# Fitting a nanobody to a response regulatory domain

The site on this response regulatory domain-containing protein poses a mixed chemical problem. Hydrophobic side chains on one helix lie beside a loop and strand with accessible backbone, and charged residues line the rim. A binder has to cover the greasy surface while compensating any polar groups it takes out of water. All structures and binding outcomes here are computed predictions, not measurements.

Target sequence: MKSVLLIEDDKLISSLVRFRLNKEGYHVTTVEDGIQGLDAIENGHHDLIITDVMIPYKNGIEIINHSKKINPKIPVIVLSSLGEEEATVIKAFEMGASDFIPKPFNPNELSVRVNRLLRH

Starting nanobody: EVQLVESGGGLVQPGGSLTLSCAASGFSISDYGMAWYRQAPGKKRELVAYILVSGSAGYMKSVKGRFTISRDNAKNSVYLQMNSLRAEDTAVYYCAARDLTGVDFYWGQGTLVTVSS

Co-folded model of the target and the binder:
Amino acid sequence: MKSVLLIEDDKLISSLVRFRLNKEGYHVTTVEDGIQGLDAIENGHHDLIITDVMIPYKNGIEIINHSKKINPKIPVIVLSSLGEEEATVIKAFEMGASDFIPKPFNPNELSVRVNRLLRH
Amino acid sequence: EVQLVESGGGLVQPGGSLTLSCAASGFSISDYGMAWYRQAPGKKRELVAYILVSGSAGYMKSVKGRFTISRDNAKNSVYLQMNSLRAEDTAVYYCAARDLTGVDFYWGQGTLVTVSS
């Protein structure tokens, strides 16, 4: 069973993602801030990371950077708001973000992108 | 074998336009994030624009509003439309493909763009 780490402080978004990915057969671990996110990356095993850019205490750039230090090949999907700072999104791309999904998003589209990254 | 081949570079006057093309072979770009980088003499290579698998695009601040990146998955090609060119845009432009993990890059050979009066 493939494991997904979701780093998202919005409970409605995290419930939606968990529900949809659980239906696809994925195990989803959810944390609500960047400190918990870094701890989960350090001390857990996950096959894919989904992170919001704007999360409490640490941002998604720091999540990508730490994730790639631990496992350079781990796919990272970034959830971003429309109109998010372009410098931030460019930086996330350069740090190795695998995909960006703008909020609000369609759960079906999220699952398609997760499936694509985990099948390779 | 994986190849990215850029074309469309050349000499253009300030205020002019060029379209760069990047044709991929040996792999399908439909599963890759694509990007244009540039390197001016004596400068570090820098990201100019990217376009994700989703079609979402981003640009460096100095080219936003002037450059447009696009992809055509059916033609296995990526394009950079460059308008309102300035002397500062003079560089070798490289097409790049980043794999699904974000670790490996495939690079083209580059095409020279010279903006000179």
């Amino acid at each position: 069973m493939k494991s997904v780490l979701l780093i998202e402080d919005d409970k409605l978004i995290s419930s939606l993602v968990r529900f949809r990915l659980n239906k696809e057969g994925y195990h989803v671990t959810t944390v609500e801030d960047g400190i918990q996110g870094l701890d989960a990356i350090e001390n857990g095993h996950h096959d894919l990371i989904i992170t919001d850019v704007m999360i409490p205490y640490k941002n998604g750039i720091e999540i990508i950077n730490h994730s790639k230090k631990i496992n350079p090949k781990i796919p990272v999907i970034v959830l971003s708001s429309l109109g998010e700072e372009e410098a931030t999104v460019i930086k996330a791309f350069e740090m190795g973000a695998s995909d960006f999904i703008p909020k609000p998003f369609n759960p079906n589209e999220l699952s398609v992108r997760v499936n694509r990254l985990l099948r390779h | 074998e994986v190849q990215l081949v850029e074309s469309g570079g050349g000499l253009v006057q300030p205020g002019g336009s060029l379209t760069l093309s990047c044709a991929a072979s040996g792999f399908s770009i439909s599963d890759y994030g694509m990007a244009w980088y540039r390197q001016a003499p004596g400068k570090k290579r820098e990201l100019v624009a990217y376009i994700l698998v989703s079609g979402s695009a981003g640009y460096m601040k100095s080219v936003k509003g002037r450059f447009t990146i696009s992809r055509d998955n059916a033609k296995n090609s990526v394009y950079l439309q460059m308008n309102s060119l300035r002397a500062e845009d003079t560089a070798v432009y490289y097409c790049a493909a980043r794999d699904l993990t974000g670790v490996d890059f495939y690079w083209g050979q580059g095409t020279l763009v010279t903006v000179s009066s």

Numbering is sequential along each chain and follows no antibody scheme. In the starting model, the binder's Ala35, Leu47, Tyr50, Leu52 and Arg98 surround target Phe93, while binder Lys64 forms a salt bridge with target Glu86. Each step mutates the incumbent, the best design so far, and is judged against it.

## CDR2 and CDR3 along the strand and basic rim

Step 1, Leu52His + Gly102Met, is predicted to harm binding. In the incumbent, Leu52 rests against target Phe93 and Phe100, and Gly102 just grazes target Gly96. The variant cannot be placed on the target with confidence, so there are no new contacts to read. A polar imidazole may suit those phenyl rings poorly, or methionine may crowd the loop, but the pair does not tell us which. The starting design stays.

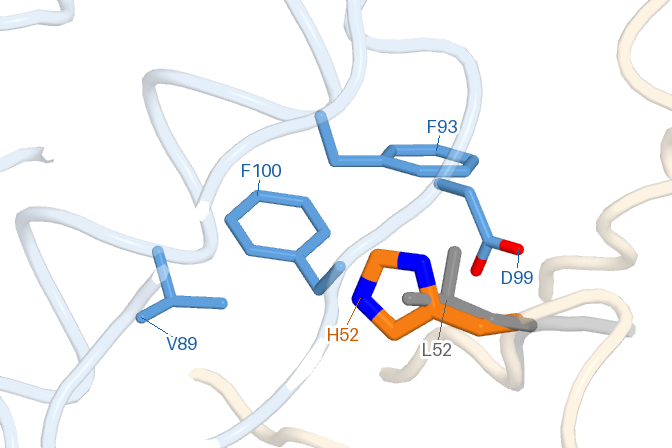
Leu52His laid onto the incumbent's pose, with the old side chain gray, the new one orange, and target Val89, Phe93, Asp99 and Phe100 blue. These views use one predicted model apiece and draw its polar contacts as dashes; the text counts only contacts that most of the models share.

In step 2, the Ser54Phe + Leu100Glu variant, predicted affinity improves. Ser54 only brushes the target, whereas Phe54 lies against target Arg113 and Arg116, and arginines make good partners for an aromatic face. Binder Glu100 gives up leucine's contact with target His120, keeps the backbone hydrogen bond to Ser98 and the packing with Leu117, and adds a salt bridge to Arg116. Binder Asp31 now pairs with that arginine too. A better match to the basic rim is the likely explanation, though neither mutation can be credited alone. Both are carried forward.

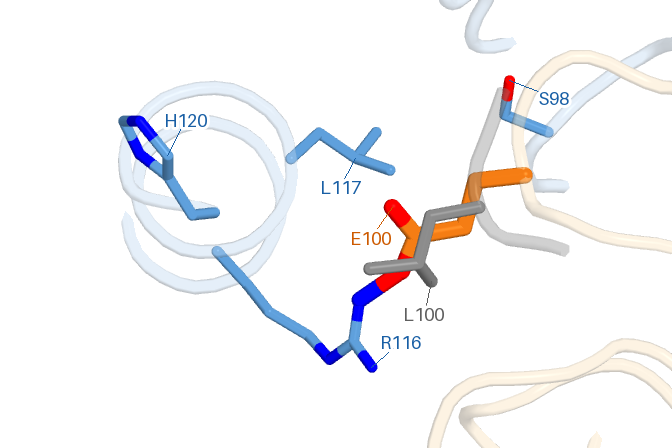
Leu100Glu with target Ser98, Arg116, Leu117 and His120.

The computed verdict on step 3, Leu52Tyr + Phe54Asp, is sharply reduced binding. The incumbent's Leu52 touches target Phe93, Asp99 and Phe100, and its Phe54 covers the rim arginines, but the variant finds no reliable orientation. Tyrosine may be too large for position 52. Aspartate complements the arginines in charge, yet offers none of the ring's packing surface. Neither is kept.

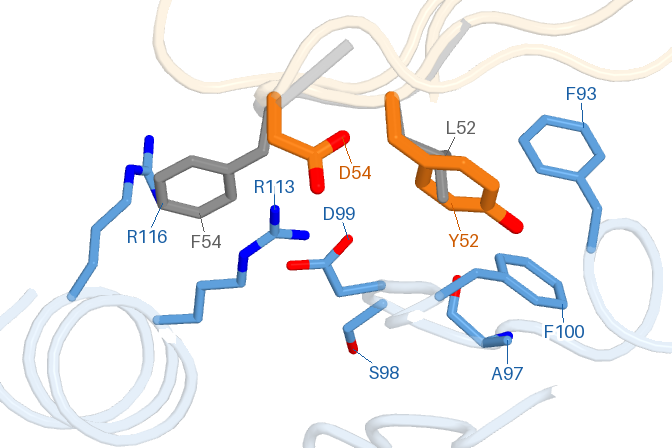
Leu52Tyr + Phe54Asp laid onto the incumbent's pose, near target Phe93, Phe100, Arg113 and Arg116.

The modelled outcome of step 4, Phe54Tyr + Ser56Arg, is essentially no change in binding. Tyr54 keeps the ring against target Arg113 and Arg116 and adds a hydrogen bond to the latter. Arg56 trades serine's hydrogen bond to the backbone of target Phe100 for packing against that residue and a bond to target Ser80. Elsewhere, the backbone of binder Tyr59 gains a bond to target Glu86, but binder Asp31 loses its salt bridge and binder Tyr50 leaves target Phe100. The gains and losses may simply cancel, and the incumbent stands.

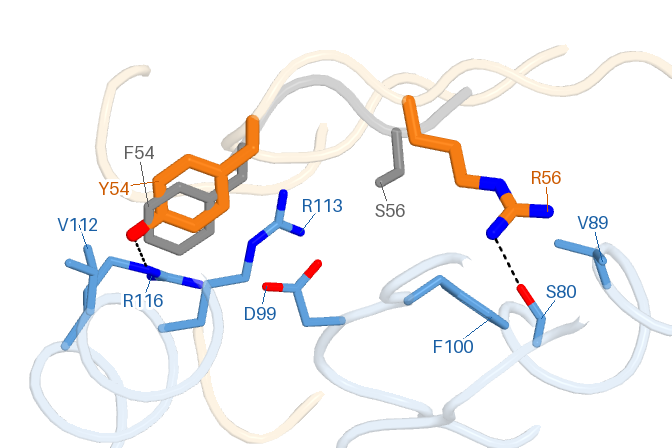
Phe54Tyr + Ser56Arg with target Ser80, Phe100, Arg113 and Arg116.

## Around target Phe93

Step 5, Arg98Met + Val103Trp, is predicted to be very harmful to binding. Binder Arg98 lies along target Phe93 and Gly96 and hydrogen-bonds to the backbone of Phe93 and Ala97, while binder Val103 meets target Pro72. No credible complex emerges for the variant. Methionine retains a long side chain but cannot donate those bonds, and tryptophan is far bulkier than valine, so either could be responsible. Both are dropped.

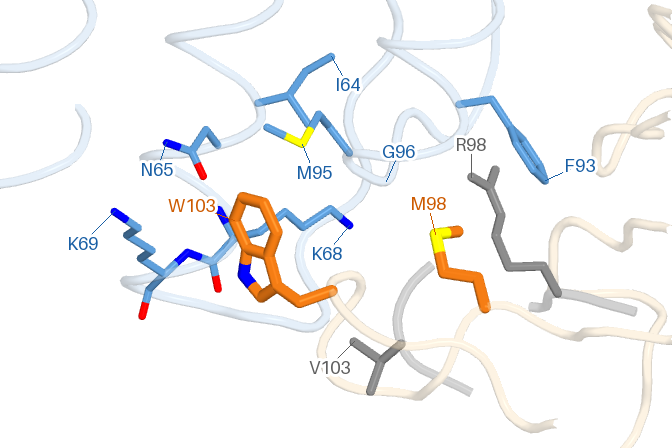
Arg98Met + Val103Trp with target Lys68, Phe93, Met95 and Gly96.

With Leu52Ile alone, in step 6, predicted affinity declines. Isoleucine still reaches target Phe100 but loses leucine's contacts with Phe93 and Asp99, and binder Arg98 loses its bond to the backbone of target Ala97. Since these side chains are isomers of similar hydrophobicity, shape is the probable cause: branching next to the main chain seems to fill this space less well. Leucine stays.

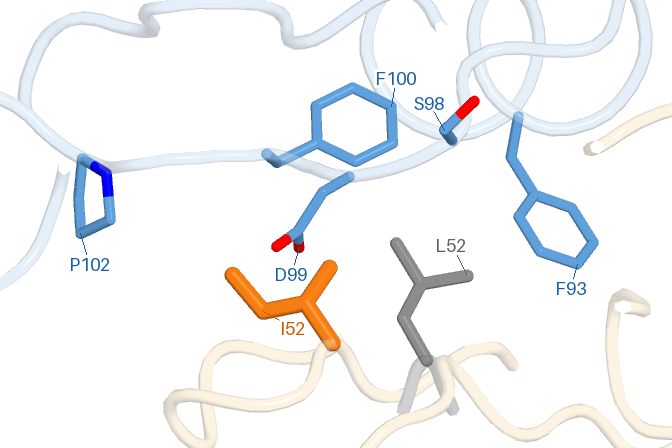
Leu52Ile with target Phe93, Asp99 and Phe100.

The verdict on step 7, Leu52Lys + Arg98Met, is much weaker predicted binding. Both original residues contact target Phe93, and without them the nanobody has no dependable placement. Lysine would bring a charge between aromatic rings, while methionine again removes the side-chain donors for the target backbone. Their shares of the loss cannot be separated, and the incumbent remains.

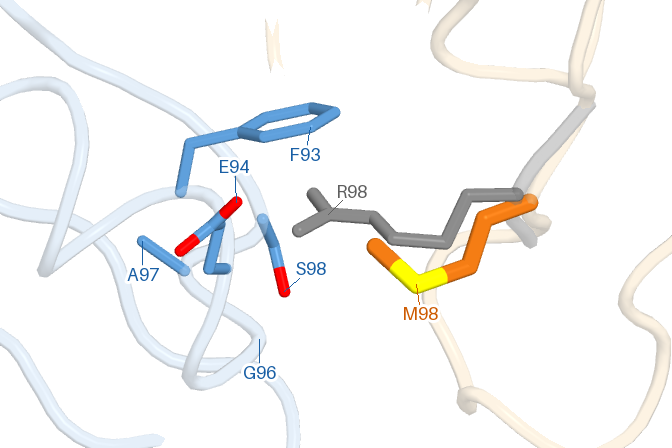
Arg98Met laid onto the incumbent's pose, beside target Phe93, Gly96 and Ala97.

The outcome of step 8, Arg98Ile, is a large loss in modelled engagement. The arginine's packing and hydrogen bonds give way to an uncertain complex, and this time a single mutation is responsible. Isoleucine is short, branched and nonpolar, so it presumably can neither stretch along target Phe93 nor satisfy the nearby carbonyls. Losing the arginine could therefore account for steps 5 and 7, although that does not clear the accompanying mutations. Binder Arg98 is retained.

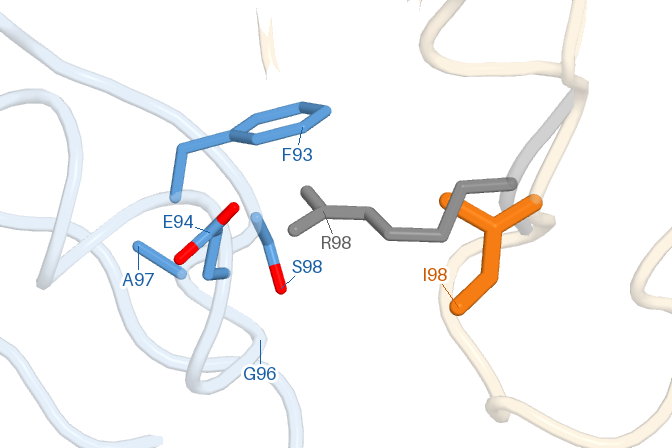
Arg98Ile laid onto the incumbent's pose, beside target Phe93, Glu94, Gly96 and Ala97.

## CDR2 against the hydrophobic helix face

Step 9, Tyr50Trp + Ser56Leu, is strongly detrimental to predicted binding. Binder Tyr50 spreads across target Val89, Ile90, Phe93 and Phe100, and binder Ser56 bonds to the backbone of that last residue. The variant does not settle convincingly on the site. An indole may overfill the space that tyrosine occupies, and leucine lacks serine's hydroxyl, so each mutation has a plausible cost. Neither goes forward.

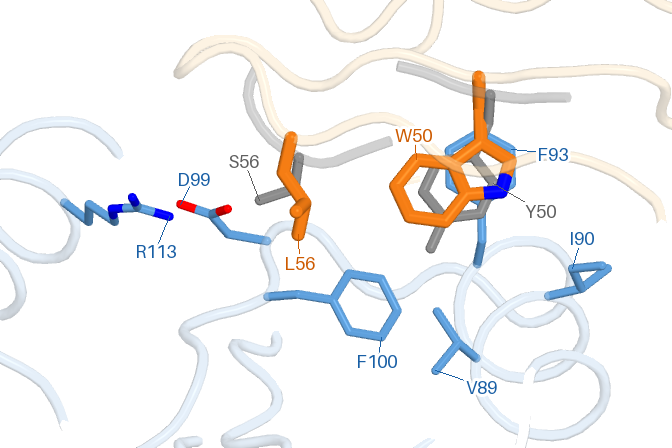
Tyr50Trp + Ser56Leu with target Val89, Ile90, Phe93 and Phe100.

For Gly58Tyr, step 10, computed affinity falls steeply. Gly58 makes only glancing contact with target Ile90, and with tyrosine there the binding mode becomes uncertain. Sparse contact at a glycine need not mean spare room. The ring may collide with the helix, or CDR2 may depend on glycine's backbone freedom. The glycine stays.

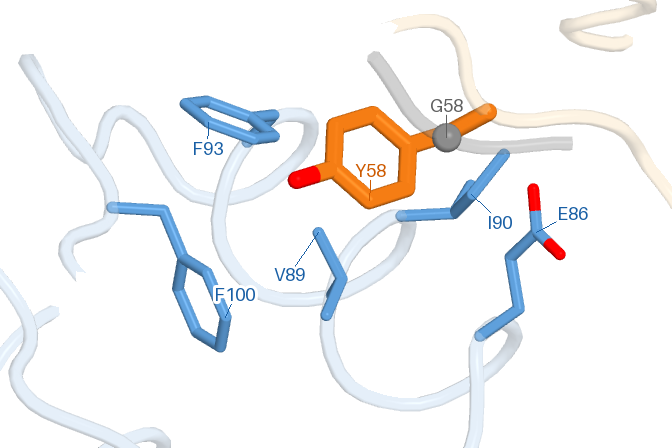
Gly58Tyr with target Glu86, Val89, Ile90 and Phe93.

The verdict on step 11, Tyr59His, is about unchanged predicted binding. Tyrosine and histidine alike only skim target Glu86 and Ile90. This side chain appears peripheral, so swapping one ring for another has little to disturb. The incumbent keeps Tyr59.

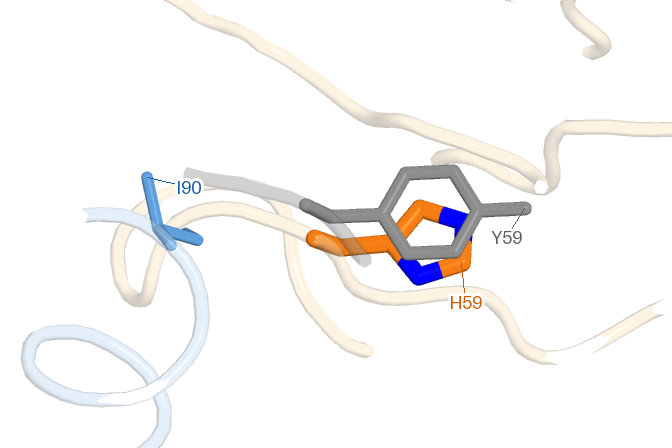
Tyr59His with target Ile90.

## CDR1 and CDR2 between rim and strand

Step 12, Ser30Tyr, brings no appreciable change in modelled engagement. Ser30 scarcely reaches target Arg116, whereas Tyr30 lies against it and hydrogen-bonds to it through both backbone and side chain. The contacts do not explain the flat result. Perhaps an arginine already served by binder Asp31, Phe54 and Glu100 has little more to offer. The mutation is not adopted.

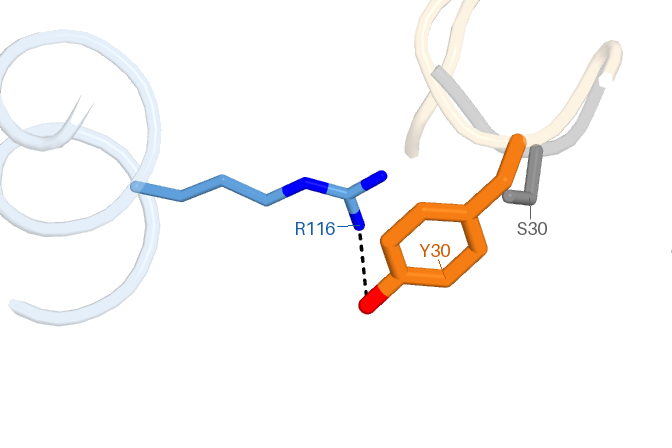
Ser30Tyr with target Arg116.

Step 13, Leu52Asn, is predicted to hurt binding. Leucine's contacts with target Phe93, Asp99 and Phe100 are replaced by no trustworthy arrangement. Asparagine branches at the same point as leucine but ends in a polar amide. Read alongside Leu52Ile, this suggests that the position needs both leucine's shape and its nonpolar surface. The incumbent is unchanged.

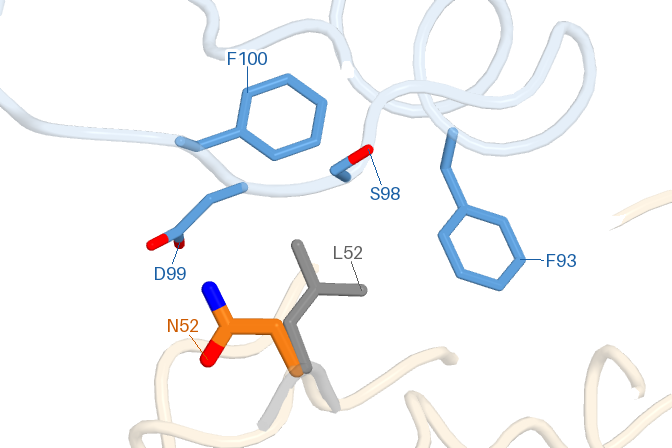
Leu52Asn laid onto the incumbent's pose, near target Phe93, Ser98, Asp99 and Phe100.

For Gly33Gln, step 14, predicted affinity improves greatly. Gly33 has no consistent contact with the target, but Gln33 lies against target Phe93 and hydrogen-bonds to the backbone of target Ala97 and Ser98. Glutamine seems to suit this boundary because its methylenes can cover the ring while its amide satisfies main-chain groups. Binder Arg98 gives up its contact with target Gly96 and its bond to Ala97 but holds on to Phe93, so the glutamine appears to take over part of its job. Gly33Gln joins the incumbent.

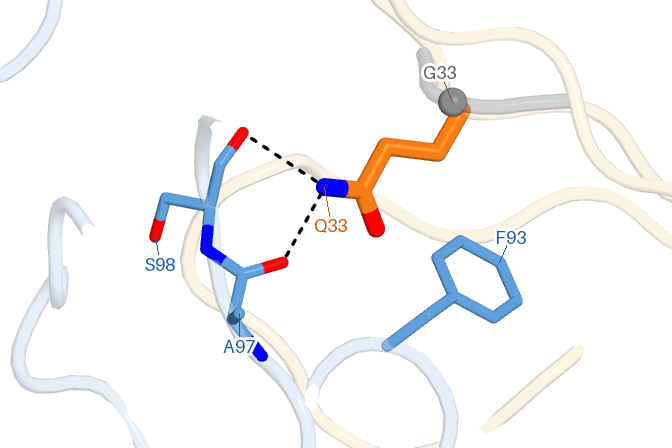
Gly33Gln with target Phe93, Ala97 and Ser98.

## CDR2 and CDR3 from the centre to the flanks

The computed verdict on step 15, Phe54Leu + Arg98Tyr, is severely reduced binding. In the new incumbent, Phe54 still covers target Arg113 and Arg116, and Arg98 engages both the side of target Phe93 and its backbone. The variant yields no well-defined complex. Leucine removes the aromatic face at the rim, and tyrosine probably cannot reproduce arginine's bonding geometry. This agrees with the earlier losses at binder position 98 but leaves the separate effect of Phe54Leu unknown. Both are discarded.

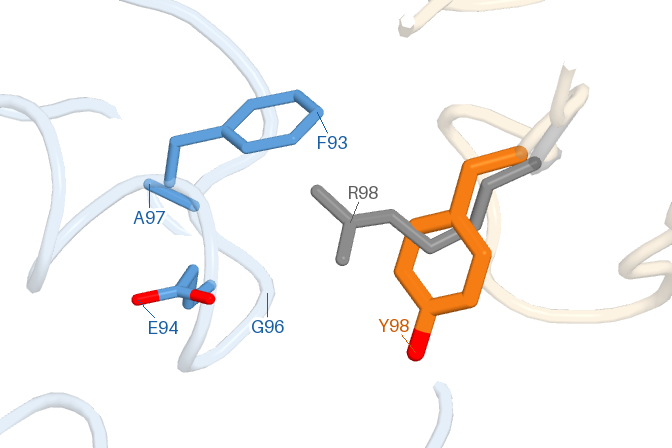
Arg98Tyr laid onto the incumbent's pose, beside target Phe93, Glu94, Gly96 and Ala97.

The outcome of step 16, Val53Gln + Val103Gln, is a large loss of predicted binding. Position 53 exchanges a faint contact with target Arg116 for an equally faint one with Ser98, and position 103 shifts from target Lys68 to Pro72. Binder Ser30 even gains a backbone hydrogen bond to target Arg116. These small changes do not account for so large a drop. One or both valines may help shape their loops, but that is conjecture. The incumbent stands.

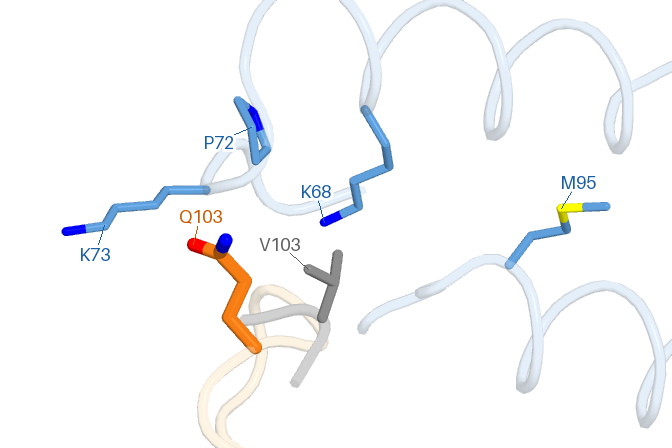
Val103Gln with target Lys68, Pro72, Lys73 and Met95.

## The whole interface

The best design overall carries Gly33Gln + Ser54Phe + Leu100Glu. It is predicted to bind far better than the starting nanobody, with moderate confidence in the modelled interface.

Final sequence: EVQLVESGGGLVQPGGSLTLSCAASGFSISDYQMAWYRQAPGKKRELVAYILVFGSAGYMKSVKGRFTISRDNAKNSVYLQMNSLRAEDTAVYYCAARDETGVDFYWGQGTLVTVSS

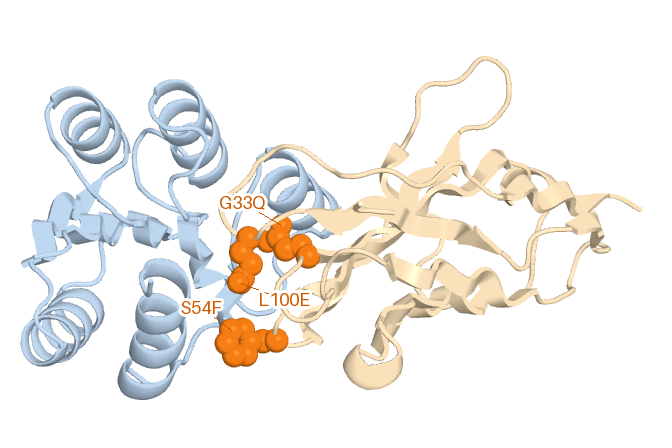
The final complex, with the target pale blue, the binder pale orange, and the side chains of Gly33Gln + Ser54Phe + Leu100Glu as orange spheres.

The predictions favor a binder that encloses target Phe93 and satisfies the backbone beside it. The binder's Ala35, Leu47, Tyr50, Leu52 and Phe105 supply the nonpolar cover, with leucine preferred at 52 over both its isomer and its polar lookalike. Binder Gln33 and Arg98 provide long side chains that pack against the same residue and end in hydrogen-bonding groups, and single mutations support each choice.

At the basic rim around target Arg113 and Arg116, the models favor an aromatic ring at binder position 54 together with a carboxylate at 100, assisted by binder Asp31. On the acidic side, binder Lys64 keeps its salt bridge to target Glu86. Extra contacts from binder position 30 and a ring swap at 59 bring no predicted benefit.

The predictions argue against replacing the binder's Arg98 or Leu52, or putting a large ring at Gly58. On the weaker evidence of paired mutations, they also disfavor enlarging Tyr50 and Ser56 together, or turning both Val53 and Val103 into glutamine.